# A nanobody against the helical face of FliJ

Helices offer a binder few deep pockets. Most of their backbone groups are already hydrogen-bonded, so recognition falls largely to side chains, and at this site charged and nonpolar ones lie side by side. The problem is to bury carbon without stranding a charge away from water. The target is the flagellar protein FliJ from Pseudomonadota, and the binder is a nanobody. All structures and effects described here are a structural model's predictions, plausible but untested.

Target sequence: MNELPERRVLLARMEVAQAETQRHLGIIERQIAARAERLTITDRAKRRHHGRGASNWTNADERLFQEHVAELTLARRVEIDALTRKLERQDQAIAEFRSRQHAYAAWRSAAEAPGSSGCERNVRTLGADEEGSPV

Starting nanobody: EVQLLESGGGLVQPGGSLRLSCAASGFTSGITRDSWVRQAPGKGPEWVSGIFNYSGNTYYAASVKGRFTISRDNSKNTLYLQMNSLRAEDTAVYYCARTPITDPSSYFDPRGQGTLVTVSS

Numbering runs sequentially along each chain, not by an antibody scheme. Each design is made from the best so far, the incumbent, and compared with it.

## CDR1 and CDR2 around target L25 and E29

The first design changes CDR1 with G30L and I31N, and the pair is predicted to be deleterious. In the incumbent, binder I31 rests against target L25 and I80, while binder G30 only grazes target T84. The model cannot place the variant with confidence. A polar amide seems a poor partner for those aliphatic side chains, though the added bulk at position 30 could also matter.

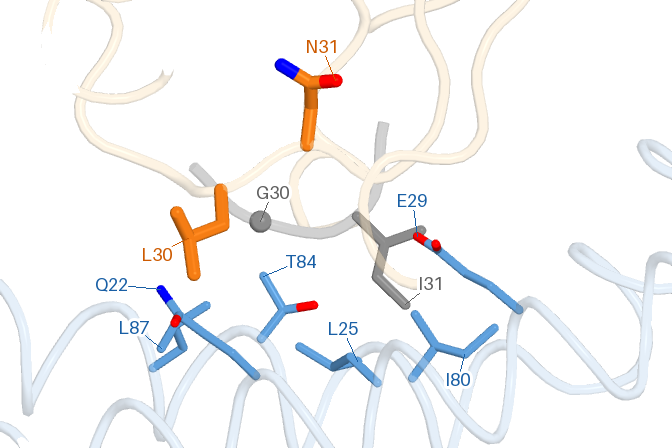
G30L and I31N laid onto the incumbent's pose near target L25, I80 and T84, with old side chains gray, new ones orange and target residues blue. The close-ups each come from a single predicted structure, whose polar contacts are dashed; the text follows the consensus of the predictions, so the two can differ.

With F52V and Y54A in CDR2, the nanobody is less likely to bind, by the model. Binder F52 covers target E29, A33 and V69. Binder Y54 lies among target Q22, L25, E29 and L87, with a backbone hydrogen bond to E29. No reliable pose emerges for the variant, probably because such short side chains cannot cover the surface that the rings bury.

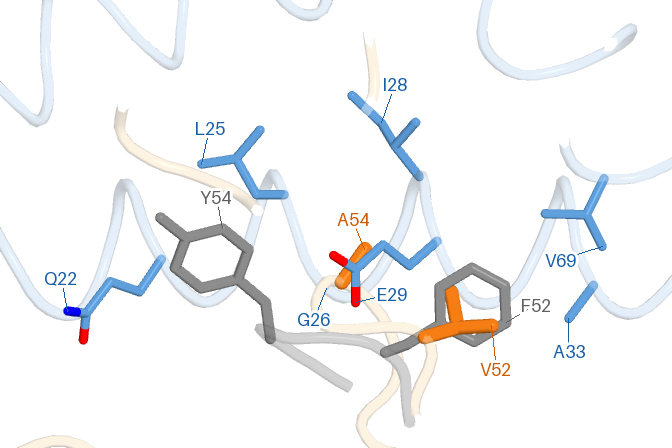
F52V and Y54A overlaid on the incumbent's pose, with target Q22, L25, E29, A33 and V69.

Combining I31Q with Y54R is predicted to be harmful. Both original residues touch target L25, and between them they reach target I80 and L87. The variant's placement is uncertain, but flexible polar groups would be expected to suit this greasy patch badly, even with target E29 near the new arginine. The starting design remains the incumbent.

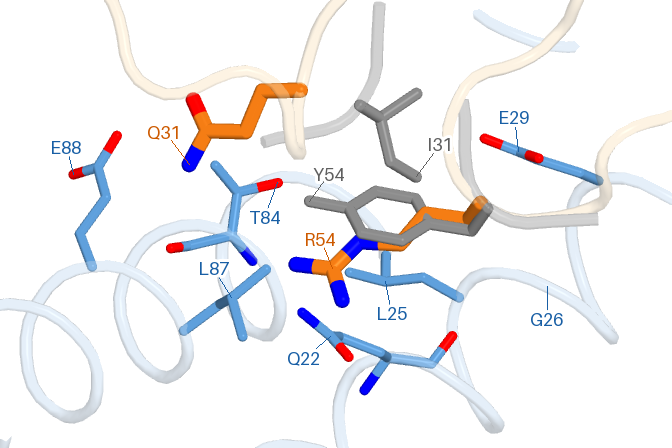
I31Q and Y54R superposed on the incumbent's pose, near target Q22, L25, E29 and L87.

## Target W57 and F65, and the CDR3 contacts

Y59W in CDR2 and T102G in CDR3 are together predicted to be beneficial. Binder Y59 contacts only target F65, whereas the larger indole also reaches target A33 and W57. Framework W47 of the binder gains a contact with target W57 too. Position 102 stays peripheral, brushing target L74 before and T73 and R77 afterward. The expanded aromatic cluster is the more visible explanation, although the changes are not tested separately. Both are carried forward.

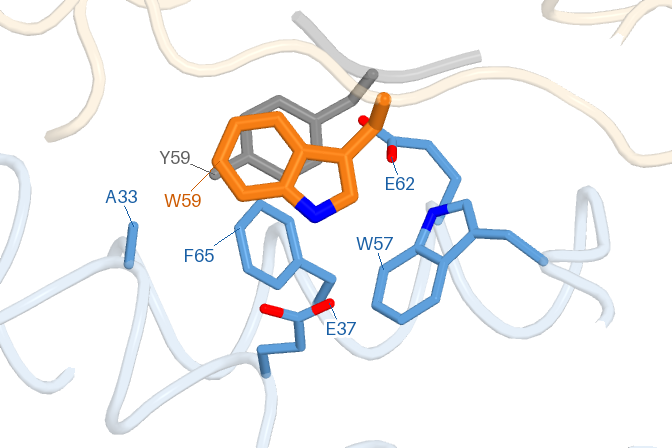
Y59W beside target A33, W57 and F65.

The next design, W59M with Y107A, is predicted to be neutral. Methionine keeps the contacts with target W57 and F65 but gives up A33, and alanine loses the tyrosine's contact with target Q66. This suggests that a long nonpolar side chain can stand in for the ring at position 59, and that binder Y107 contributes little here. The incumbent stays.

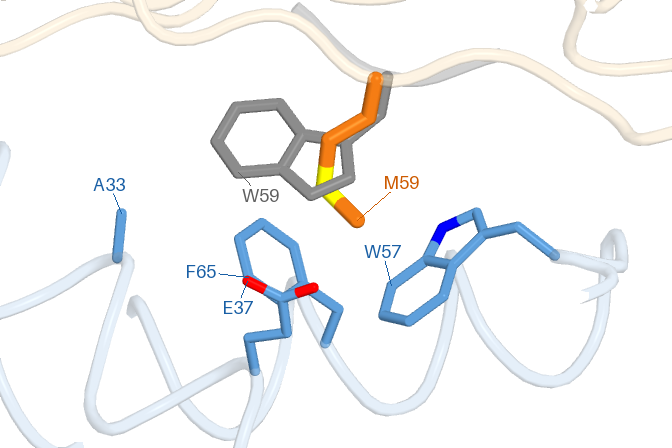
W59M with target A33, E37, W57 and F65.

By the model, F52W with P104Y makes the nanobody much less likely to bind. Binder W52 still meets target E29, A33 and V69, but no longer F65. Binder P104 sits against target A70, whereas its replacement finds no steady partner. Binder W59 also loses target A33 and W57, so the added bulk at either position may be disturbing the neighboring cluster.

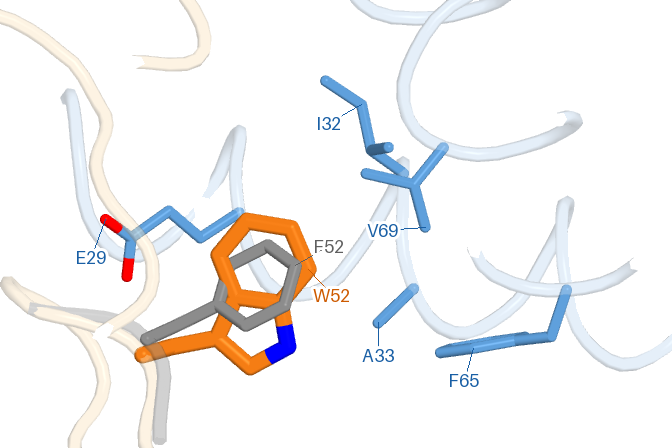
F52W among target E29, A33, F65 and V69.

## The CDR2 turn and the rim of the site

S29H and F52N together are predicted to be strongly deleterious. In the incumbent, binder S29 hydrogen-bonds to target E88, and binder F52 spans target E29, A33, F65 and V69. The variant has no dependable pose. Asparagine would poorly fill the ring's largely nonpolar seat, though losing the serine may add to the cost.

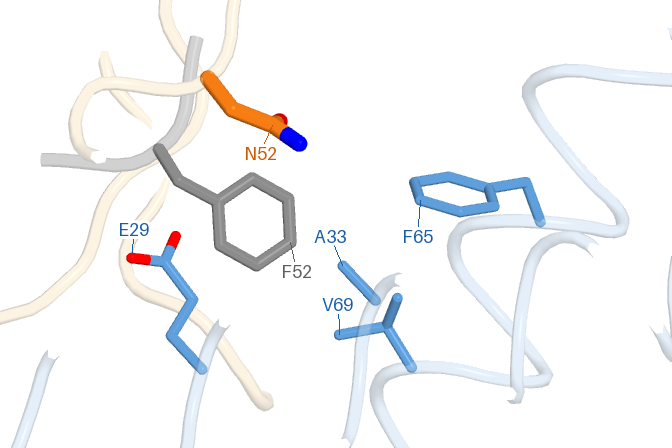
F52N with target E29, A33, F65 and V69.

A design carrying G30S and S55Y is far less likely to bind, according to the model. Binder G30 hardly meets target T84, but binder S55 fits closely against target G26, E29 and R30, with side-chain and backbone hydrogen bonds to E29. The model cannot settle on a placement for the variant. A glycine on a helix lets a partner approach closely, so there is plausibly no room for tyrosine opposite target G26.

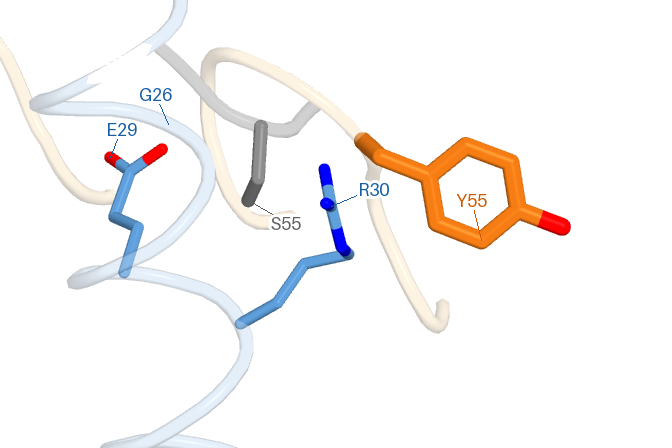
S55Y facing target G26, E29 and R30.

In CDR3, G102Y with Y107V is predicted to be harmless, though no improvement. Where glycine skims target T73 and R77, the tyrosine lies against L74 and R77, while valine at 107 lets go of target Q66. Elsewhere, binder I31 trades target L25 for I28, and binder W59 picks up target E37. Gains and losses may cancel, or all may be minor. Neither change is kept.

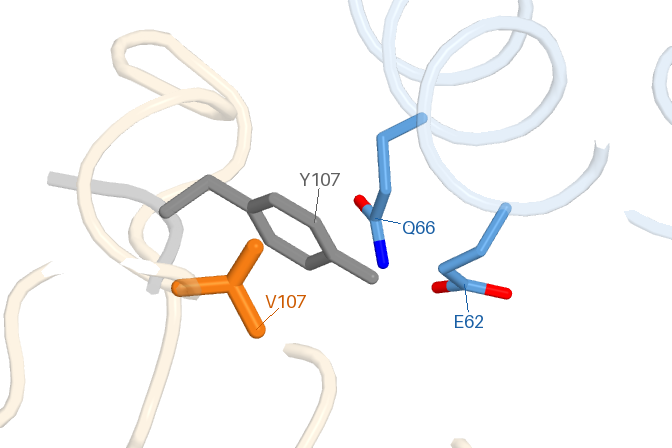
Y107V near target E62 and Q66.

## The center, from target E29 to F65

The conservative pair I31V and F52Y is predicted to be harmful. Binder I31 fits against target L25, E29 and I80, which valine, one carbon shorter, only just reaches. Tyrosine at 52 retains target E29 but loses A33, F65 and V69, and binder S55 slips off target R30. The fit appears exacting, and an extra hydroxyl may be hard to bury there.

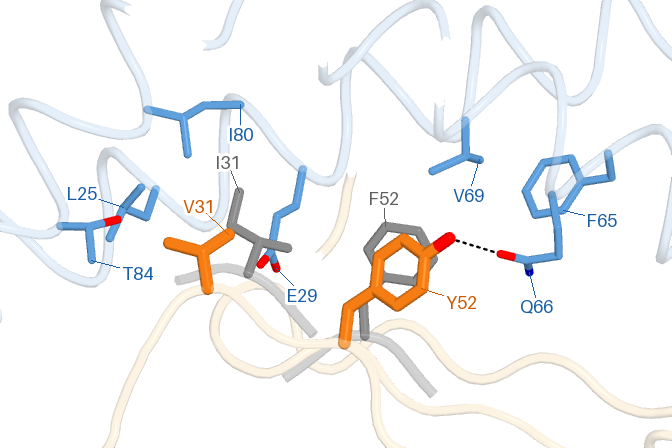
I31V and F52Y with target L25, E29, F65, V69 and I80.

For R33A with W59Y, the prediction is strongly deleterious. Binder R33 forms a salt bridge with target E62 and leans on F65, while binder W59 covers target A33, W57 and F65. The variant cannot be placed reliably. Since the starting design docks with tyrosine at 59, suspicion falls on the lost arginine, although the smaller ring may share the cost.

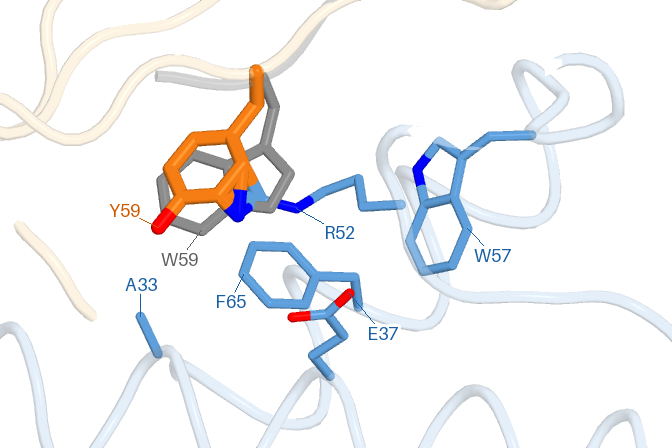
W59Y near target A33, E37, W57 and F65.

Y54T with W59F leaves the nanobody much less likely to bind in the model. Threonine is too short to reproduce the tyrosine's reach across target Q22, L25, E29 and L87, and phenylalanine offers target A33, W57 and F65 less surface than tryptophan. With no trustworthy pose this remains inference, but it agrees with the other designs that replace binder Y54.

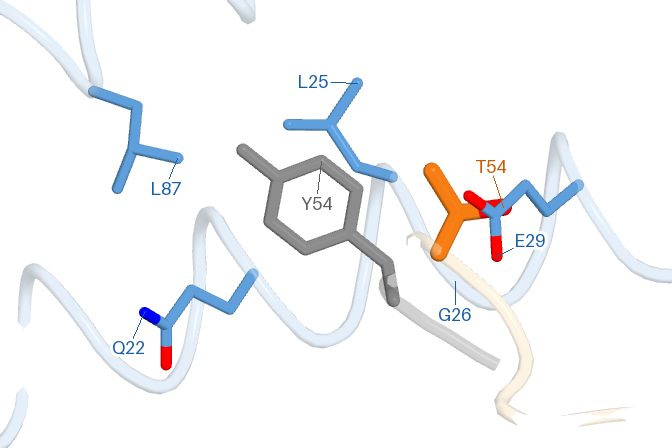
Y54T laid onto the incumbent's pose, with target Q22, L25, E29 and L87.

## CDR1 beside target T84, L87 and E88

The adjacent changes S29A and G30S are predicted to be helpful. Binder position 29 exchanges its hydrogen bond to target E88 for close contact with T84, L87 and E88. Serine at 30, like the glycine, makes only glancing contact with target T84. An exposed hydrogen bond competes with water, so a well-seated methyl may be worth more, though the serine could also be steadying the loop. Both enter the incumbent. That G30S is tolerated here points toward S55Y as the trouble in their earlier pairing.

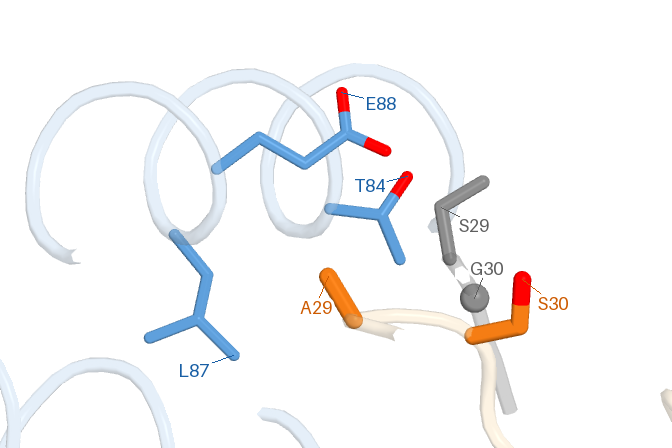
S29A and G30S beside target T84, L87 and E88.

## Target R30 and the helix under CDR3

With N57L in CDR2 and I101L in CDR3, the nanobody is more likely to bind, by the model. Binder N57 scarcely reaches target R30, whereas leucine lies against it, presumably along the arginine's aliphatic stem. Binder L101 keeps the isoleucine's contacts with target V69 and T73 and adds a hydrogen bond between its backbone and that of target A70. Binder I31, F52 and Y54 gain contacts with target I80, V69 and E29, respectively, while binder A29 loses target T84 and binder I31 loses target L25. The whole interface seems to resettle, and both changes are kept.

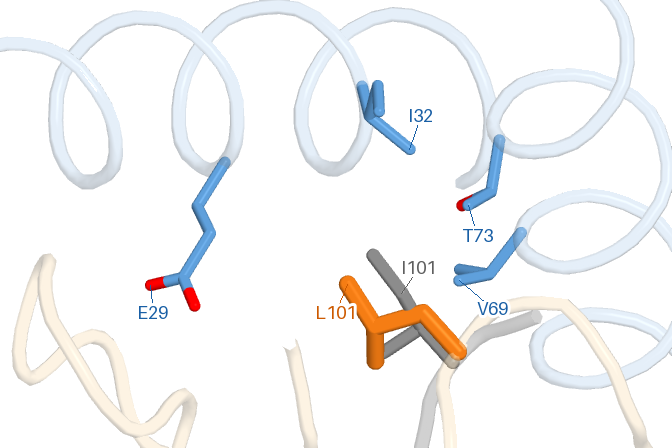
I101L with target E29, I32, V69 and T73.

L101F with Y107S is predicted to be deleterious. Phenylalanine keeps target T73 and reaches I80, but loses V69 and the backbone bond to A70. Serine abandons the tyrosine's contacts with target E62 and Q66, which in this incumbent include a hydrogen bond to E62. Binder R33 gains target V69 but loses its salt bridge, and binder I31 comes away from target E29 and I80. The larger ring may be shifting the nanobody, or binder Y107 may matter more than before. The incumbent stands.

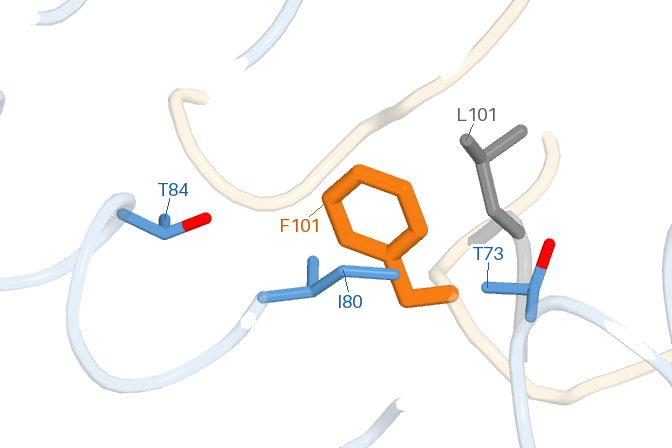
L101F, with the old binder laid onto the new pose, near target T73, I80 and T84.

## The whole interface

The best design overall carries S29A, G30S, N57L, Y59W, I101L and T102G. By the model it is far more likely to bind than the start, and its interface is predicted with confidence.

Final nanobody: EVQLLESGGGLVQPGGSLRLSCAASGFTASITRDSWVRQAPGKGPEWVSGIFNYSGLTWYAASVKGRFTISRDNSKNTLYLQMNSLRAEDTAVYYCARTPLGDPSSYFDPRGQGTLVTVSS

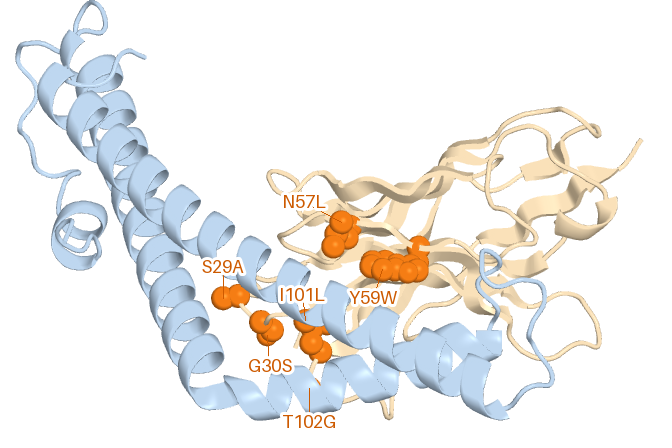
The final complex, with the target pale blue, the binder pale orange and side chains that differ from the start as orange spheres.

The predictions favor a binder whose CDR2 fits closely around target E29, with phenylalanine at 52, tyrosine at 54 and a small hydrogen-bonding serine at 55. On one side, they favor isoleucine at binder 31, toward target I80. On the other, they favor arginine at binder 33 to pair with target E62, and a large nonpolar side chain at binder 59, tryptophan or perhaps methionine, against target W57 and F65 with support from framework W47.

Around that core, the preferred binder has alanine and serine at 29 and 30, leucine at 57 against target R30, and leucine at 101 and proline at 104 along the target helix from Q66 to T73. Binder positions 102 and 107 appear more permissive, although Y107 ends up hydrogen-bonded to target E62.

Because every change comes paired with another, these individual preferences are inferences. The predictions argue against polar or shorter residues at binder 31, any of the tested replacements at 52 or 54, loss of the arginine at 33, and bulky rings at 55, 101 or 104.